# A helical minibinder against ribonuclease P protein component 4

The surface this binder covered was a hydrophobic face of a β-sheet, bordered by loops and an arginine-bearing helix. It belonged to ribonuclease P protein component 4 from the TACK group of archaea, a subunit of the enzyme that trims precursor tRNAs.

The target sequence: MKGKSEIRDLARQRIRWLFKLAYDETRKGNYGRARRYAELIIRVAEKGKIRVPRSIKRSICKNCRVILIPGLTARVRIRSEGSKGSHVIVTCTLCGWMKRYYIKAGIYEKKGEGVNKGSKA

The starting binder, 67 residues long: SDEEELLREFEDEMAEVIELAMIGEDPEKAKKMLKEIEKKYGKNPKARKIYEQLAPFVKEMIREAEE

Predicted starting complex, target first:
């Protein structure tokens, strides 16, 4: 019978493998398959009682669950606001979900998650 | 103007490094690209200011990919 440490290690290995599969399917345009693998990542982490690695978690669109691949399914833009700092904006090009990172003097704040089809008046 | 184009190129290159750091597959390449951006654009005061704001954010993303 496997111990808790071995179970968590297996879950981490499976998450990284599932992420590779989801990434590869997204590059092929097989978004339905990619989403199913991304959903499995979440389930494997919950069952294994581990955290999804932050680099993987931020690559999964929270609205449509496709893998965010810059230049294909995601766009990154920078907006500088002088003394107020800079914004980094990541947009899912499939569903319009976007995430804004507000960065001030090297300290960043997460803000503005959700589907965005345009500016509010 | 030539400065507006330089700053646009700088922002494009910074966005590319952020994109690579977000994916997390090659944190060493992201580190190298960040250093090269500082060398290439860091003499321009406007680019330097933006670089100083963004570089710690990029470094933290790279660190997360190394987990």
């Amino acid at each position: 019978m496997k111990g808790k440490s071995e179970i968590r290690d297996l879950a981490r290995q499976r998450i990284r493998w599932l992420f590779k599969l989801a990434y590869d399917e997204t590059r092929k345009g097989n978004y339905g398959r990619a989403r199913r693998y991304a959903e499995l990542i979440i389930r494997v982490a919950e069952k294994g009682k581990i955290r999804v690695p932050r680099s993987i978690k931020r690559s999964i669109c929270k609205n449509c669950r496709v893998i965010l691949i810059p230049g294909l399914t995601a766009r990154v833009r920078i907006r500088s606001e002088g003394s107020k700092g800079s914004h980094v904006i990541v947009t899912c090009t499939l569903c319009g979900w976007m995430k804004r990172y507000y960065i001030k003097a090297g300290i960043y704040e997460k803000k503005g998650e959700g589907v965005n089809k345009g500016s509010k008046a | 103007s030539d400065e507006e184009e330089l700053l646009r190129e700088f922002e494009d290159e910074m966005a590319e490094v952020i994109e690579l750091a977000m994916i997390g597959e090659d944190p060493e390449k992201a580190k190298k690209m960040l250093k090269e951006i500082e060398k290439k654009y860091g003499k321009n005061p406007k680019a330097r200011k933006i670089y100083e704001q963004l570089a710690p954010f990029v470094k933290e993303m790279i660190r997360e990919a190394e987990e």

Every structure and every effect on binding here was a computer prediction, with nothing measured at the bench.

At the start, the binder's first helix laid Ile18, Glu19, Met22 and Ile23 over the target's Pro70 loop and strand residues Val76, Ile78, Val88 and Val90. Its third helix set Leu54 and Phe57 against a patch that included the target's Tyr101 and Ile103, while Glu64 paired with the target's Arg54 and Arg58.

A script chose the substitutions, and the substituted positions were always the binder's. Each trial was built on and compared with the reference, the best design up to that point.

## Trial 1: Glu19Ile

The predicted effect of Glu19Ile on binding was unfavorable. In the first helix, the glutamate had rested against the target's Pro70 and Val76, and isoleucine kept both and added Val90. However, the binder's Ile18 lost the target's Val76, and its Ile23 lost Pro70. The branched side chain may have gained its contact at its neighbors' expense, and the starting design remained the reference.

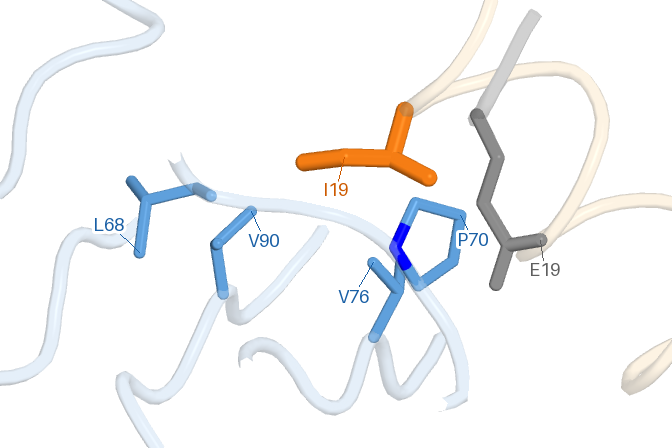
Glu19Ile, with the old side chain in gray, the new one in orange, and the target's Leu68, Pro70, Val76 and Val90 in blue. Throughout, dashed lines are the polar contacts of just the one model drawn; a bond that most other predictions lack is treated as absent in the text.

## Trial 2: Leu54Ala

Once Leu54Ala was made, the modelled interaction with the target was undermined. From the third helix, leucine had reached the target's Ile78, Ser86 and Ile103, whereas alanine only grazed the isoleucines. The binder's Glu11 picked up contact with Ile78, but its Ile18 let go of it. A methyl group was probably too small to fill this hydrophobic space.

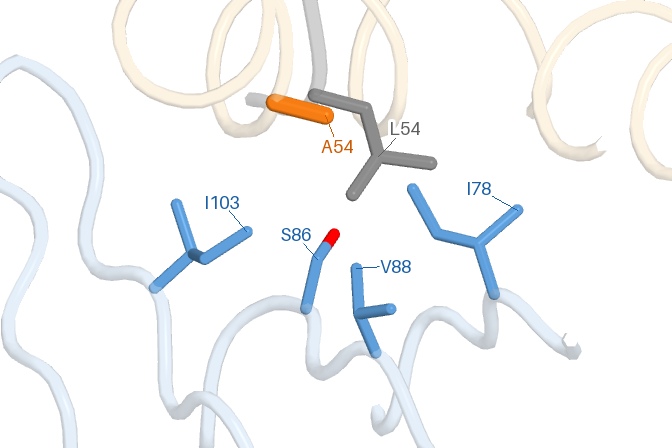
Leu54Ala beside the target's Ile78, Ser86, Val88 and Ile103.

## Trial 3: Glu11Leu and Glu64Asp

When introduced together, Glu11Leu and Glu64Asp improved predicted binding. In the first helix, Leu11 settled against the target's Ile78, which glutamate had only brushed. In the third, Asp64 preserved the salt bridges to the target's Arg54 and Arg58, while the binder's Phe57 lost contact with the target's Tyr108.

Better hydrophobic cover for Ile78 was a plausible explanation, but neither substitution was tested alone. Both were carried into the new reference.

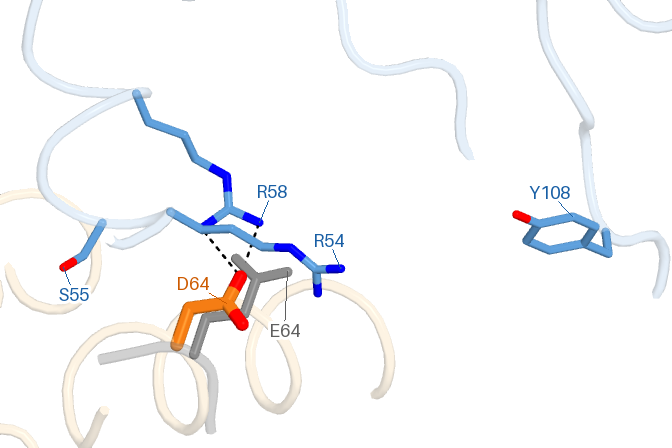
Glu64Asp with the target's Arg54, Ser55, Arg58 and Tyr108.

## Trial 4: Phe57Leu

The Phe57Leu variant was predicted to engage the target about as strongly as the reference did. The third-helix phenylalanine had lain against the target's Val88, Tyr101 and Ile103, and leucine gave up Ile103. Meanwhile, the binder's Met61 reached the target's Tyr101, and its Gln53 hydrogen-bonded to the backbone of the target's Ser86. An aromatic ring seemed dispensable here, but with no gain, Phe57 stayed.

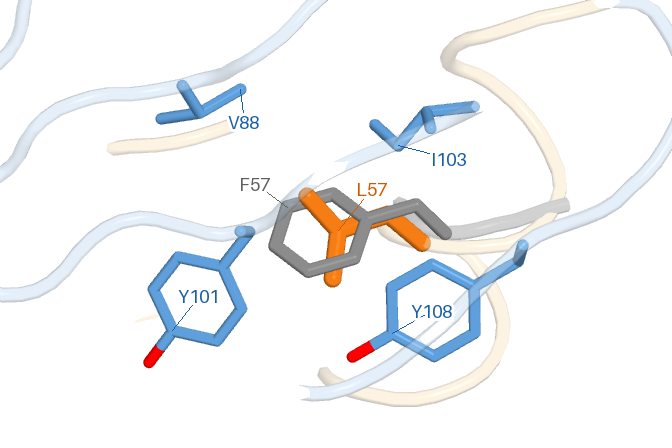
Phe57Leu among the target's Val88, Tyr101, Ile103 and Tyr108.

## Trial 5: Ala15Asp

Ala15Asp was expected to weaken binding greatly. Both the old and new side chains at this first-helix position touched the target's Ile78, so the contacts alone offered no explanation. Chemistry suggested one: a larger, charged group pressed against a hydrocarbon would shed water without gaining a partner.

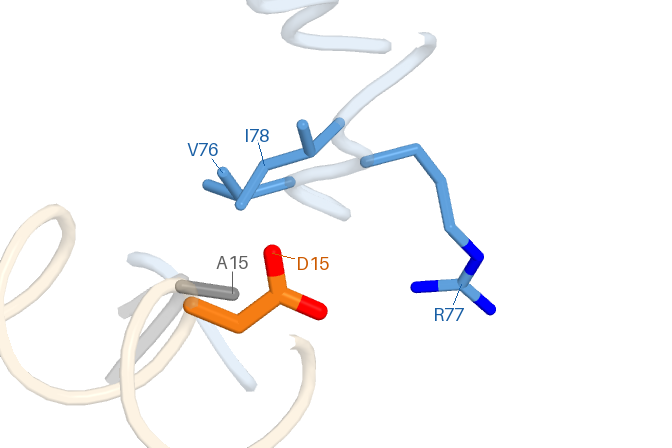
Ala15Asp next to the target's Val76, Arg77 and Ile78.

## Trial 6: Phe57Trp

For Phe57Trp, the computed effect on binding was unfavorable. Tryptophan met the same target residues as phenylalanine had: Val88, Tyr101 and Ile103. The contacts did not account for the decline, though the tolerance of leucine suggested that this site accepted a smaller side chain more readily than a larger one.

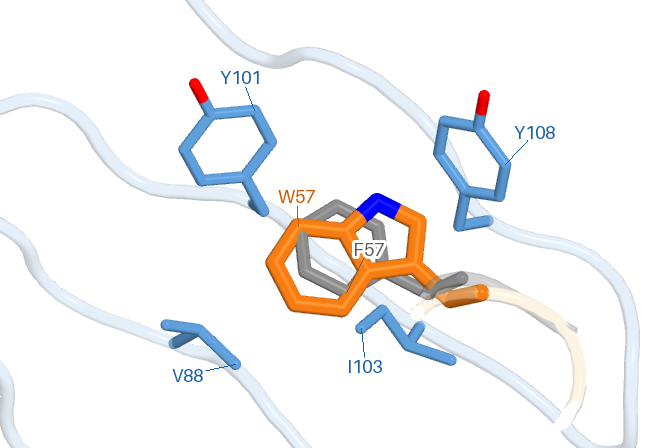
Phe57Trp with the target's Val88, Tyr101, Ile103 and Tyr108.

## Trial 7: Lys49Tyr and Met61Asp

With Lys49Tyr and Met61Asp in the third helix, the predicted interaction was severely undermined. Lysine had skimmed the target's Gly82 and Ser83, while tyrosine lay against Gly82 and hydrogen-bonded to its backbone. Asp61 replaced methionine's packing on the target's Arg58 with a salt bridge.

The new polar contacts may not have repaid the loss of methionine's nonpolar surface, though either substitution could have been responsible. Neither was kept.

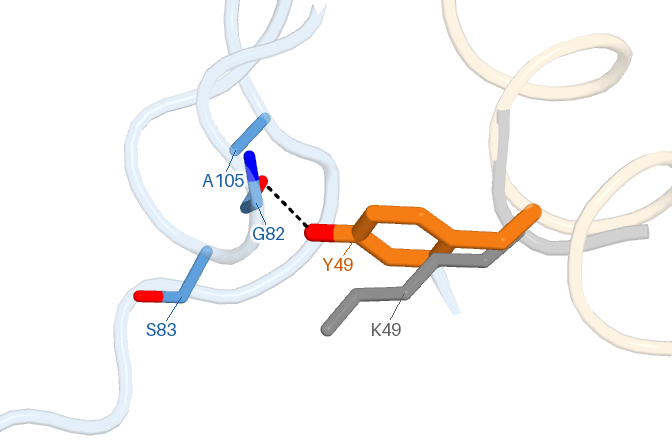
Lys49Tyr near the target's Gly82, Ser83 and Ala105.

## Trial 8: Ala15Tyr and Ala65Gln

Introducing Ala15Tyr and Ala65Gln sharply impaired modelled binding. Tyr15 left alanine's partner, the target's Ile78, for Pro70, Gly71 and Val76, hydrogen-bonding to the Val76 backbone. Position 65, in the third helix, made only glancing contact with the target's Ser55 before and after.

The binder shifted on the target. Its Leu11 and Ile18 came off Ile78, and Ile18 also left Val88, although Gln53, Pro56 and Met61 found new contacts. Crowding by tyrosine seemed the likelier cause, but the pair could not be separated.

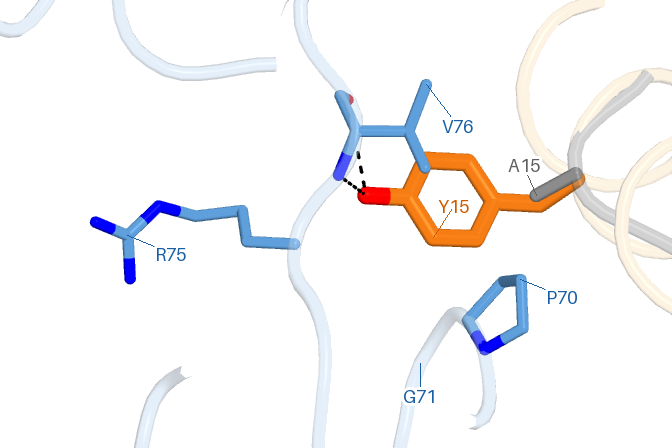
Ala15Tyr with the target's Pro70, Gly71, Arg75 and Val76, the old binder superimposed on the new pose.

## Trial 9: Phe57Tyr

In the prediction, the Phe57Tyr variant engaged the target far less strongly than the reference did. Tyrosine retained the target's Val88, Tyr101 and Ile103 and even added Tyr108. Its only extra feature was a hydroxyl, which showed no hydrogen bond to the target. Like tryptophan, it may have brought too much size and polarity to a snug, nonpolar site.

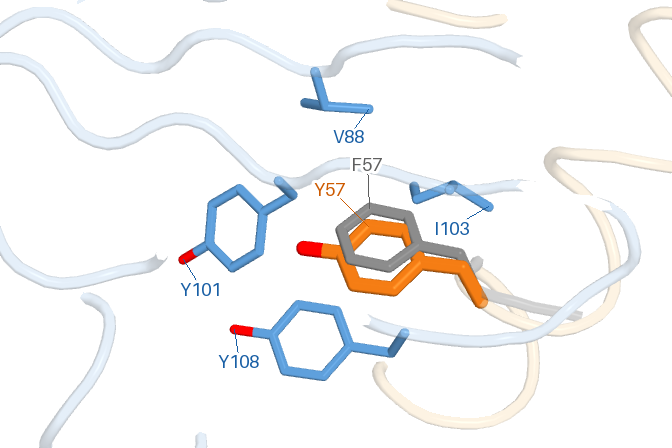
Phe57Tyr against the target's Val88, Tyr101, Ile103 and Tyr108.

## Trial 10: Asp64Tyr

Asp64Tyr was expected to weaken binding substantially. Tyrosine still leaned on the target's Arg54, but the aspartate's salt bridges to Arg54 and Arg58 disappeared, and the binder's Met61 lost its packing against Arg58. A neutral ring was apparently a poor replacement for an acid beside these positive charges.

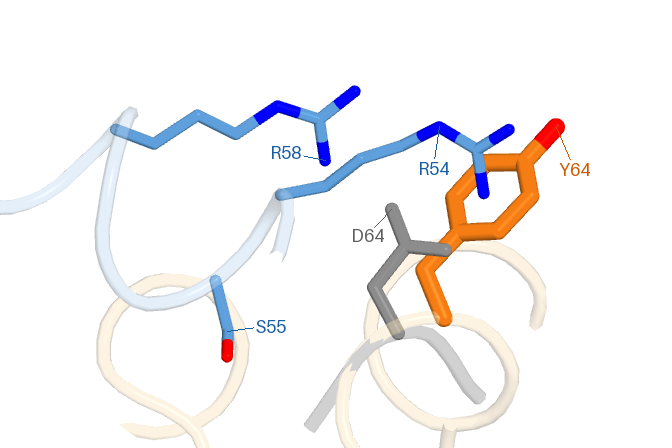
Asp64Tyr facing the target's Arg54, Ser55 and Arg58.

## Trial 11: Gln53Gly

The computed effect of Gln53Gly on binding was favorable. This third-helix glutamine had hydrogen-bonded to the target's Ser86 and the Gly82 backbone, and had touched Gly85 and Ala105. Glycine merely brushed the target's stretch from Ile103 to Gly106.

Lost contacts could hardly explain a gain, and glycine usually destabilizes a helix. Perhaps removing the side chain let the helix sit more comfortably. Gly53 joined the reference.

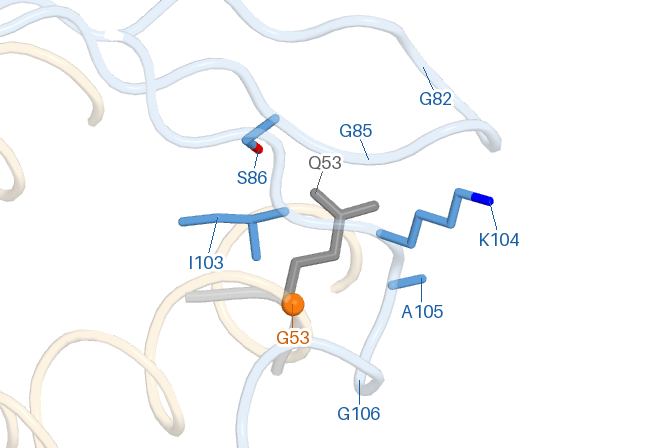
Gln53Gly with the target's Gly82, Gly85, Ser86 and Ile103 through Gly106.

## Trial 12: Lys49Arg

After Lys49Arg, the modelled interaction was preserved at about the level of the reference. Lysine had only just reached the target's Ser83, while arginine hydrogen-bonded backbone to backbone with the target's Gly106. That bond made no use of the new side chain, and exchanging positive residues at this edge seemed to matter little. Lys49 stayed.

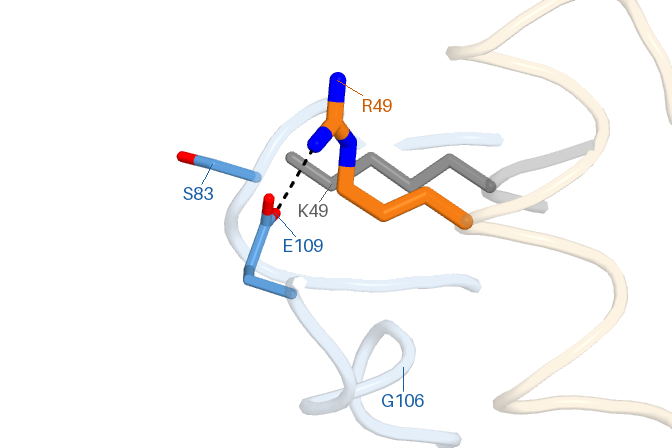
Lys49Arg near the target's Ser83, Gly106 and Glu109.

## Trial 13: Glu19Ser

When introduced into this binder, Glu19Ser had essentially no effect on predicted binding. Serine kept the target's Pro70 and gave up Val76. Neither glutamate's charge nor its reach appeared essential, so the earlier trouble with isoleucine more likely came from its shape. The reference retained Glu19.

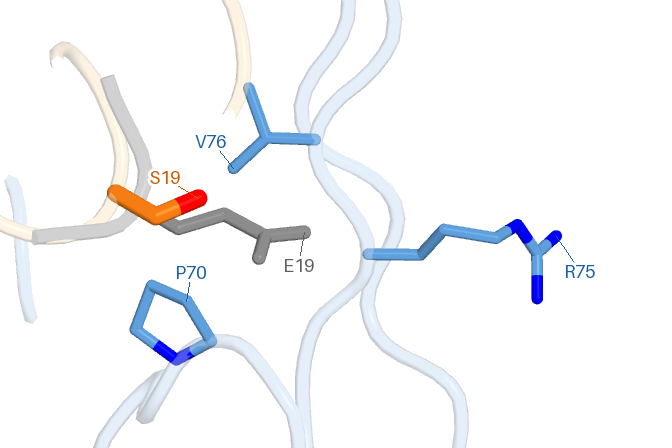
Glu19Ser beside the target's Pro70, Arg75 and Val76.

## Trial 14: Leu11Phe and Asp64Tyr

The variant with Leu11Phe and Asp64Tyr was modelled as engaging the target much less strongly than the reference did. Phe11 covered the target's Ile78, as leucine had, while Tyr64 again forfeited the salt bridges to the target's Arg54 and Arg58. The binder's Ile23 also lost the target's Pro70. Asp64Tyr alone had already caused a large predicted loss, so this trial said little about Phe11.

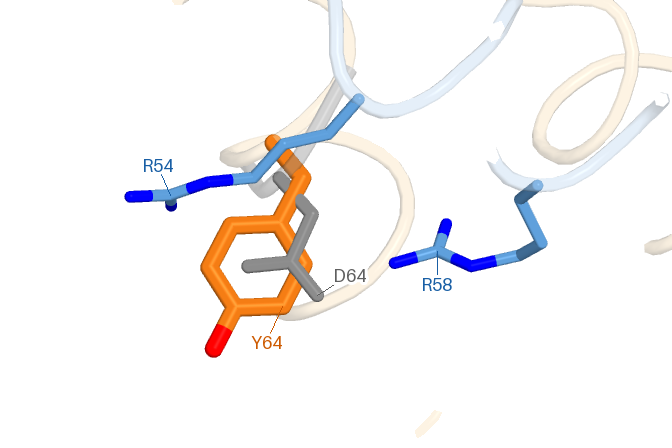
Asp64Tyr with the target's Arg54 and Arg58, the old binder overlaid on the new pose.

## Trial 15: Pro56Tyr

Pro56Tyr was expected to leave binding about as it was. In the reference, this third-helix proline had no consistent target contact. Tyrosine reached the target's Tyr108, and the binder's Glu67 gained a salt bridge with the target's Arg51. These peripheral additions may have been too exposed to count for much, and the substitution was not adopted.

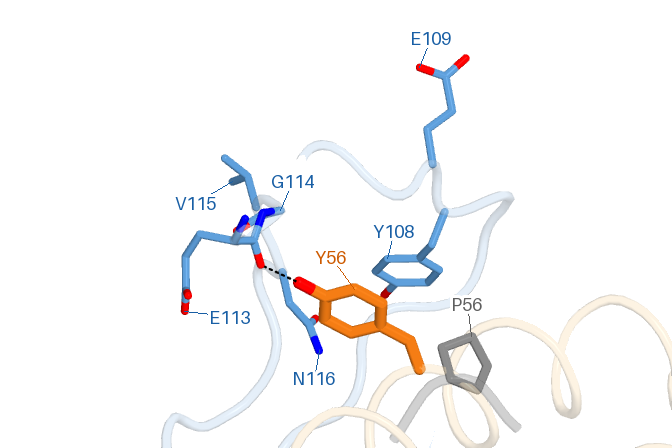
Pro56Tyr with the target's Tyr108, Glu109 and Glu113 through Asn116.

## Trial 16: Lys49Tyr and Phe57Tyr

The joint effect of Lys49Tyr and Phe57Tyr on predicted binding was strongly unfavorable. Where lysine had grazed the target's Ser83, Tyr49 lay against Ser83, Ala105 and Tyr108 and hydrogen-bonded to the backbones of Ser83 and Gly106. Tyr57, however, kept only the target's Tyr101, losing Val88, Ile103 and Tyr108.

Phe57Tyr had fared very poorly alone and could have explained the result. Tyr49 was never tested by itself.

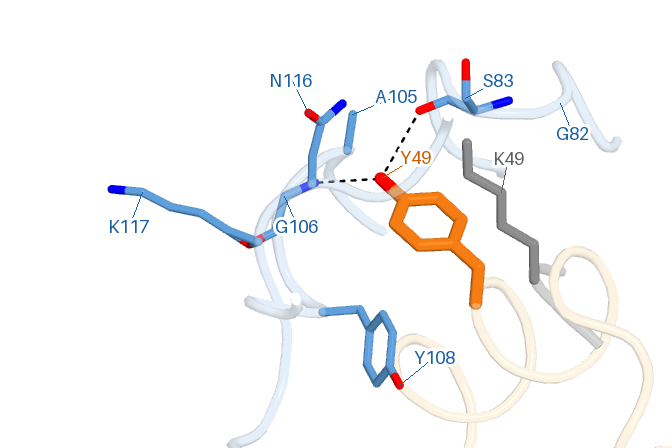
Lys49Tyr among target residues including Gly82, Ser83, Ala105, Gly106 and Tyr108.

## Trial 17: Leu54Gln

Once Leu54Gln was made, the computed interaction was weakened. Glutamine held on to the target's Ile78 and hydrogen-bonded to Ser86, but lost leucine's contact with Ile103. Taken with the alanine result, this suggested that the position needed both bulk and hydrophobicity to span the target's isoleucines.

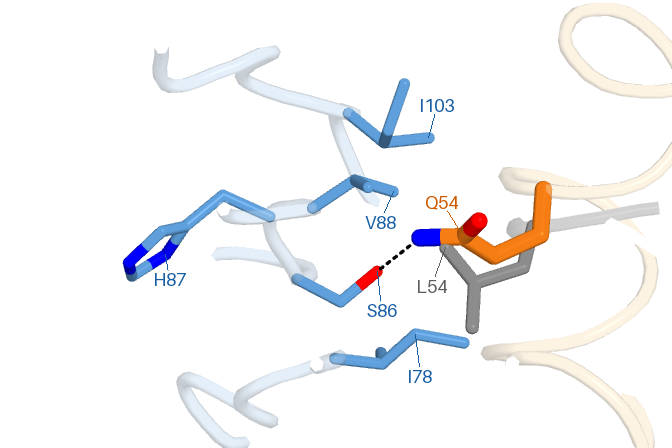
Leu54Gln with the target's Ile78, Ser86, His87, Val88 and Ile103.

## Trial 18: Glu60Phe

Placed in the third helix, Glu60Phe greatly impaired predicted binding. Glutamate had lightly touched the target's Arg54, Arg58 and Tyr108, and phenylalanine found no lasting partner. Such faint contacts did not explain so large a loss, although the negative charge may have complemented the arginines from a distance.

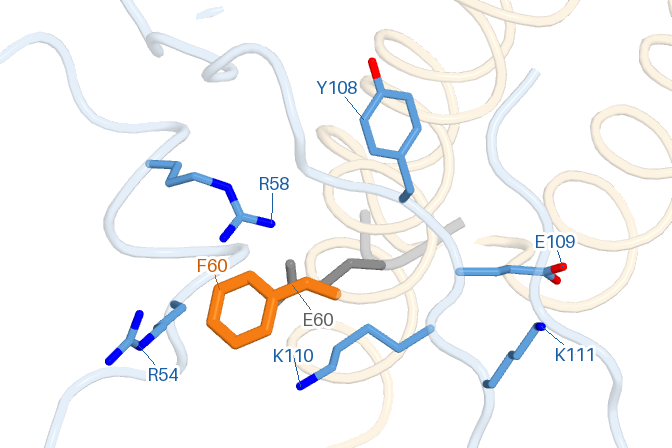
Glu60Phe near the target's Arg54, Arg58 and Tyr108 through Lys111.

## Trial 19: Ile23Phe

The Ile23Phe variant was predicted to engage the target more strongly than the reference did. From the first helix, isoleucine had reached only the target's Pro70, whereas phenylalanine spread across Ser59, Leu68, Pro70 and Val90. The binder's Ala21 and Met22 gained hydrogen bonds from their backbones to the target's Arg58, and Met22 traded the target's Pro70 for Tyr101. The ring probably filled a hollow and seated this part of the helix better, and it was kept.

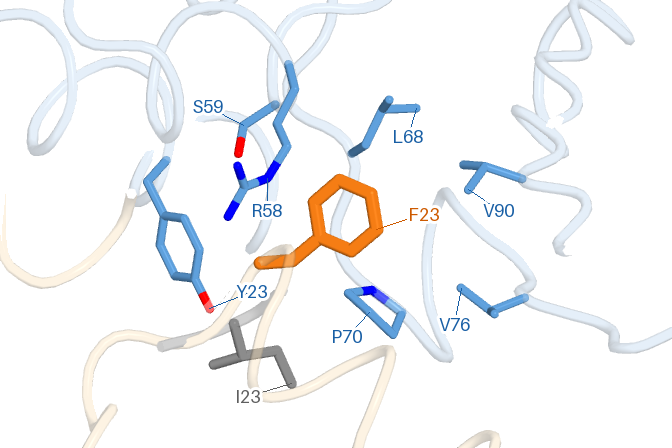
Ile23Phe with target residues including Arg58, Ser59, Leu68, Pro70, Val76 and Val90.

## The resulting design

The best design overall carried Glu11Leu, Ile23Phe, Gln53Gly and Glu64Asp. It was predicted to bind far better than the starting binder, with a confidently modelled interface.

Its sequence: SDEEELLREFLDEMAEVIELAMFGEDPEKAKKMLKEIEKKYGKNPKARKIYEGLAPFVKEMIRDAEE

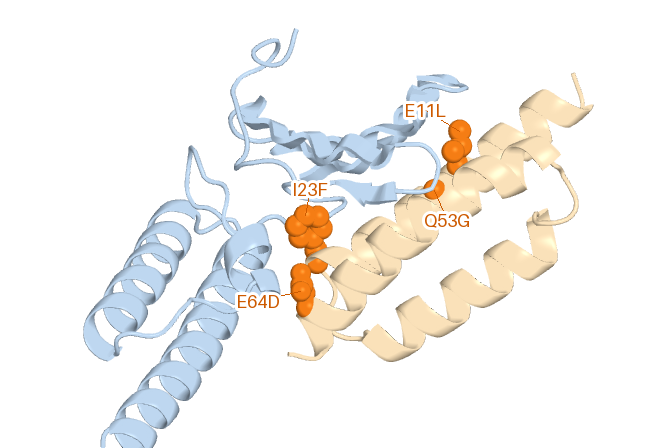
The whole final complex, with the target in pale blue, the binder in pale orange, and side chains differing from the start as orange spheres.

## What this target wanted from a binder

The predictions favored hydrophobic cover for the target's sheet. The binder's Leu11, Ile18 and Leu54 gathered around the target's Ile78, Met22 lay on Val90 and Tyr101, and Phe23 reached Leu68 and Pro70. Position 54 did better with leucine than with a small or polar residue. Position 57, against the target's Val88, Tyr101 and Ile103, suited phenylalanine or leucine.

Beside the target's Arg54 and Arg58, the predictions favored an acid at binder position 64 and the retention of Glu60. The binder's Met61 lay along Arg58, and its terminal Glu67 paired with Arg54. Elsewhere, small residues fared best, with alanine at position 15 and glycine at 53, while position 19 accepted glutamate or serine.

The models argued against aspartate at 15, isoleucine at 19, tyrosine or tryptophan at 57, and aromatic replacements for the acids at 60 and 64. Extra contacts at the rim, around positions 49 and 56, brought no predicted gain. What the predictions favored was a close, nonpolar fit across the sheet, with negative charge kept beside the arginines.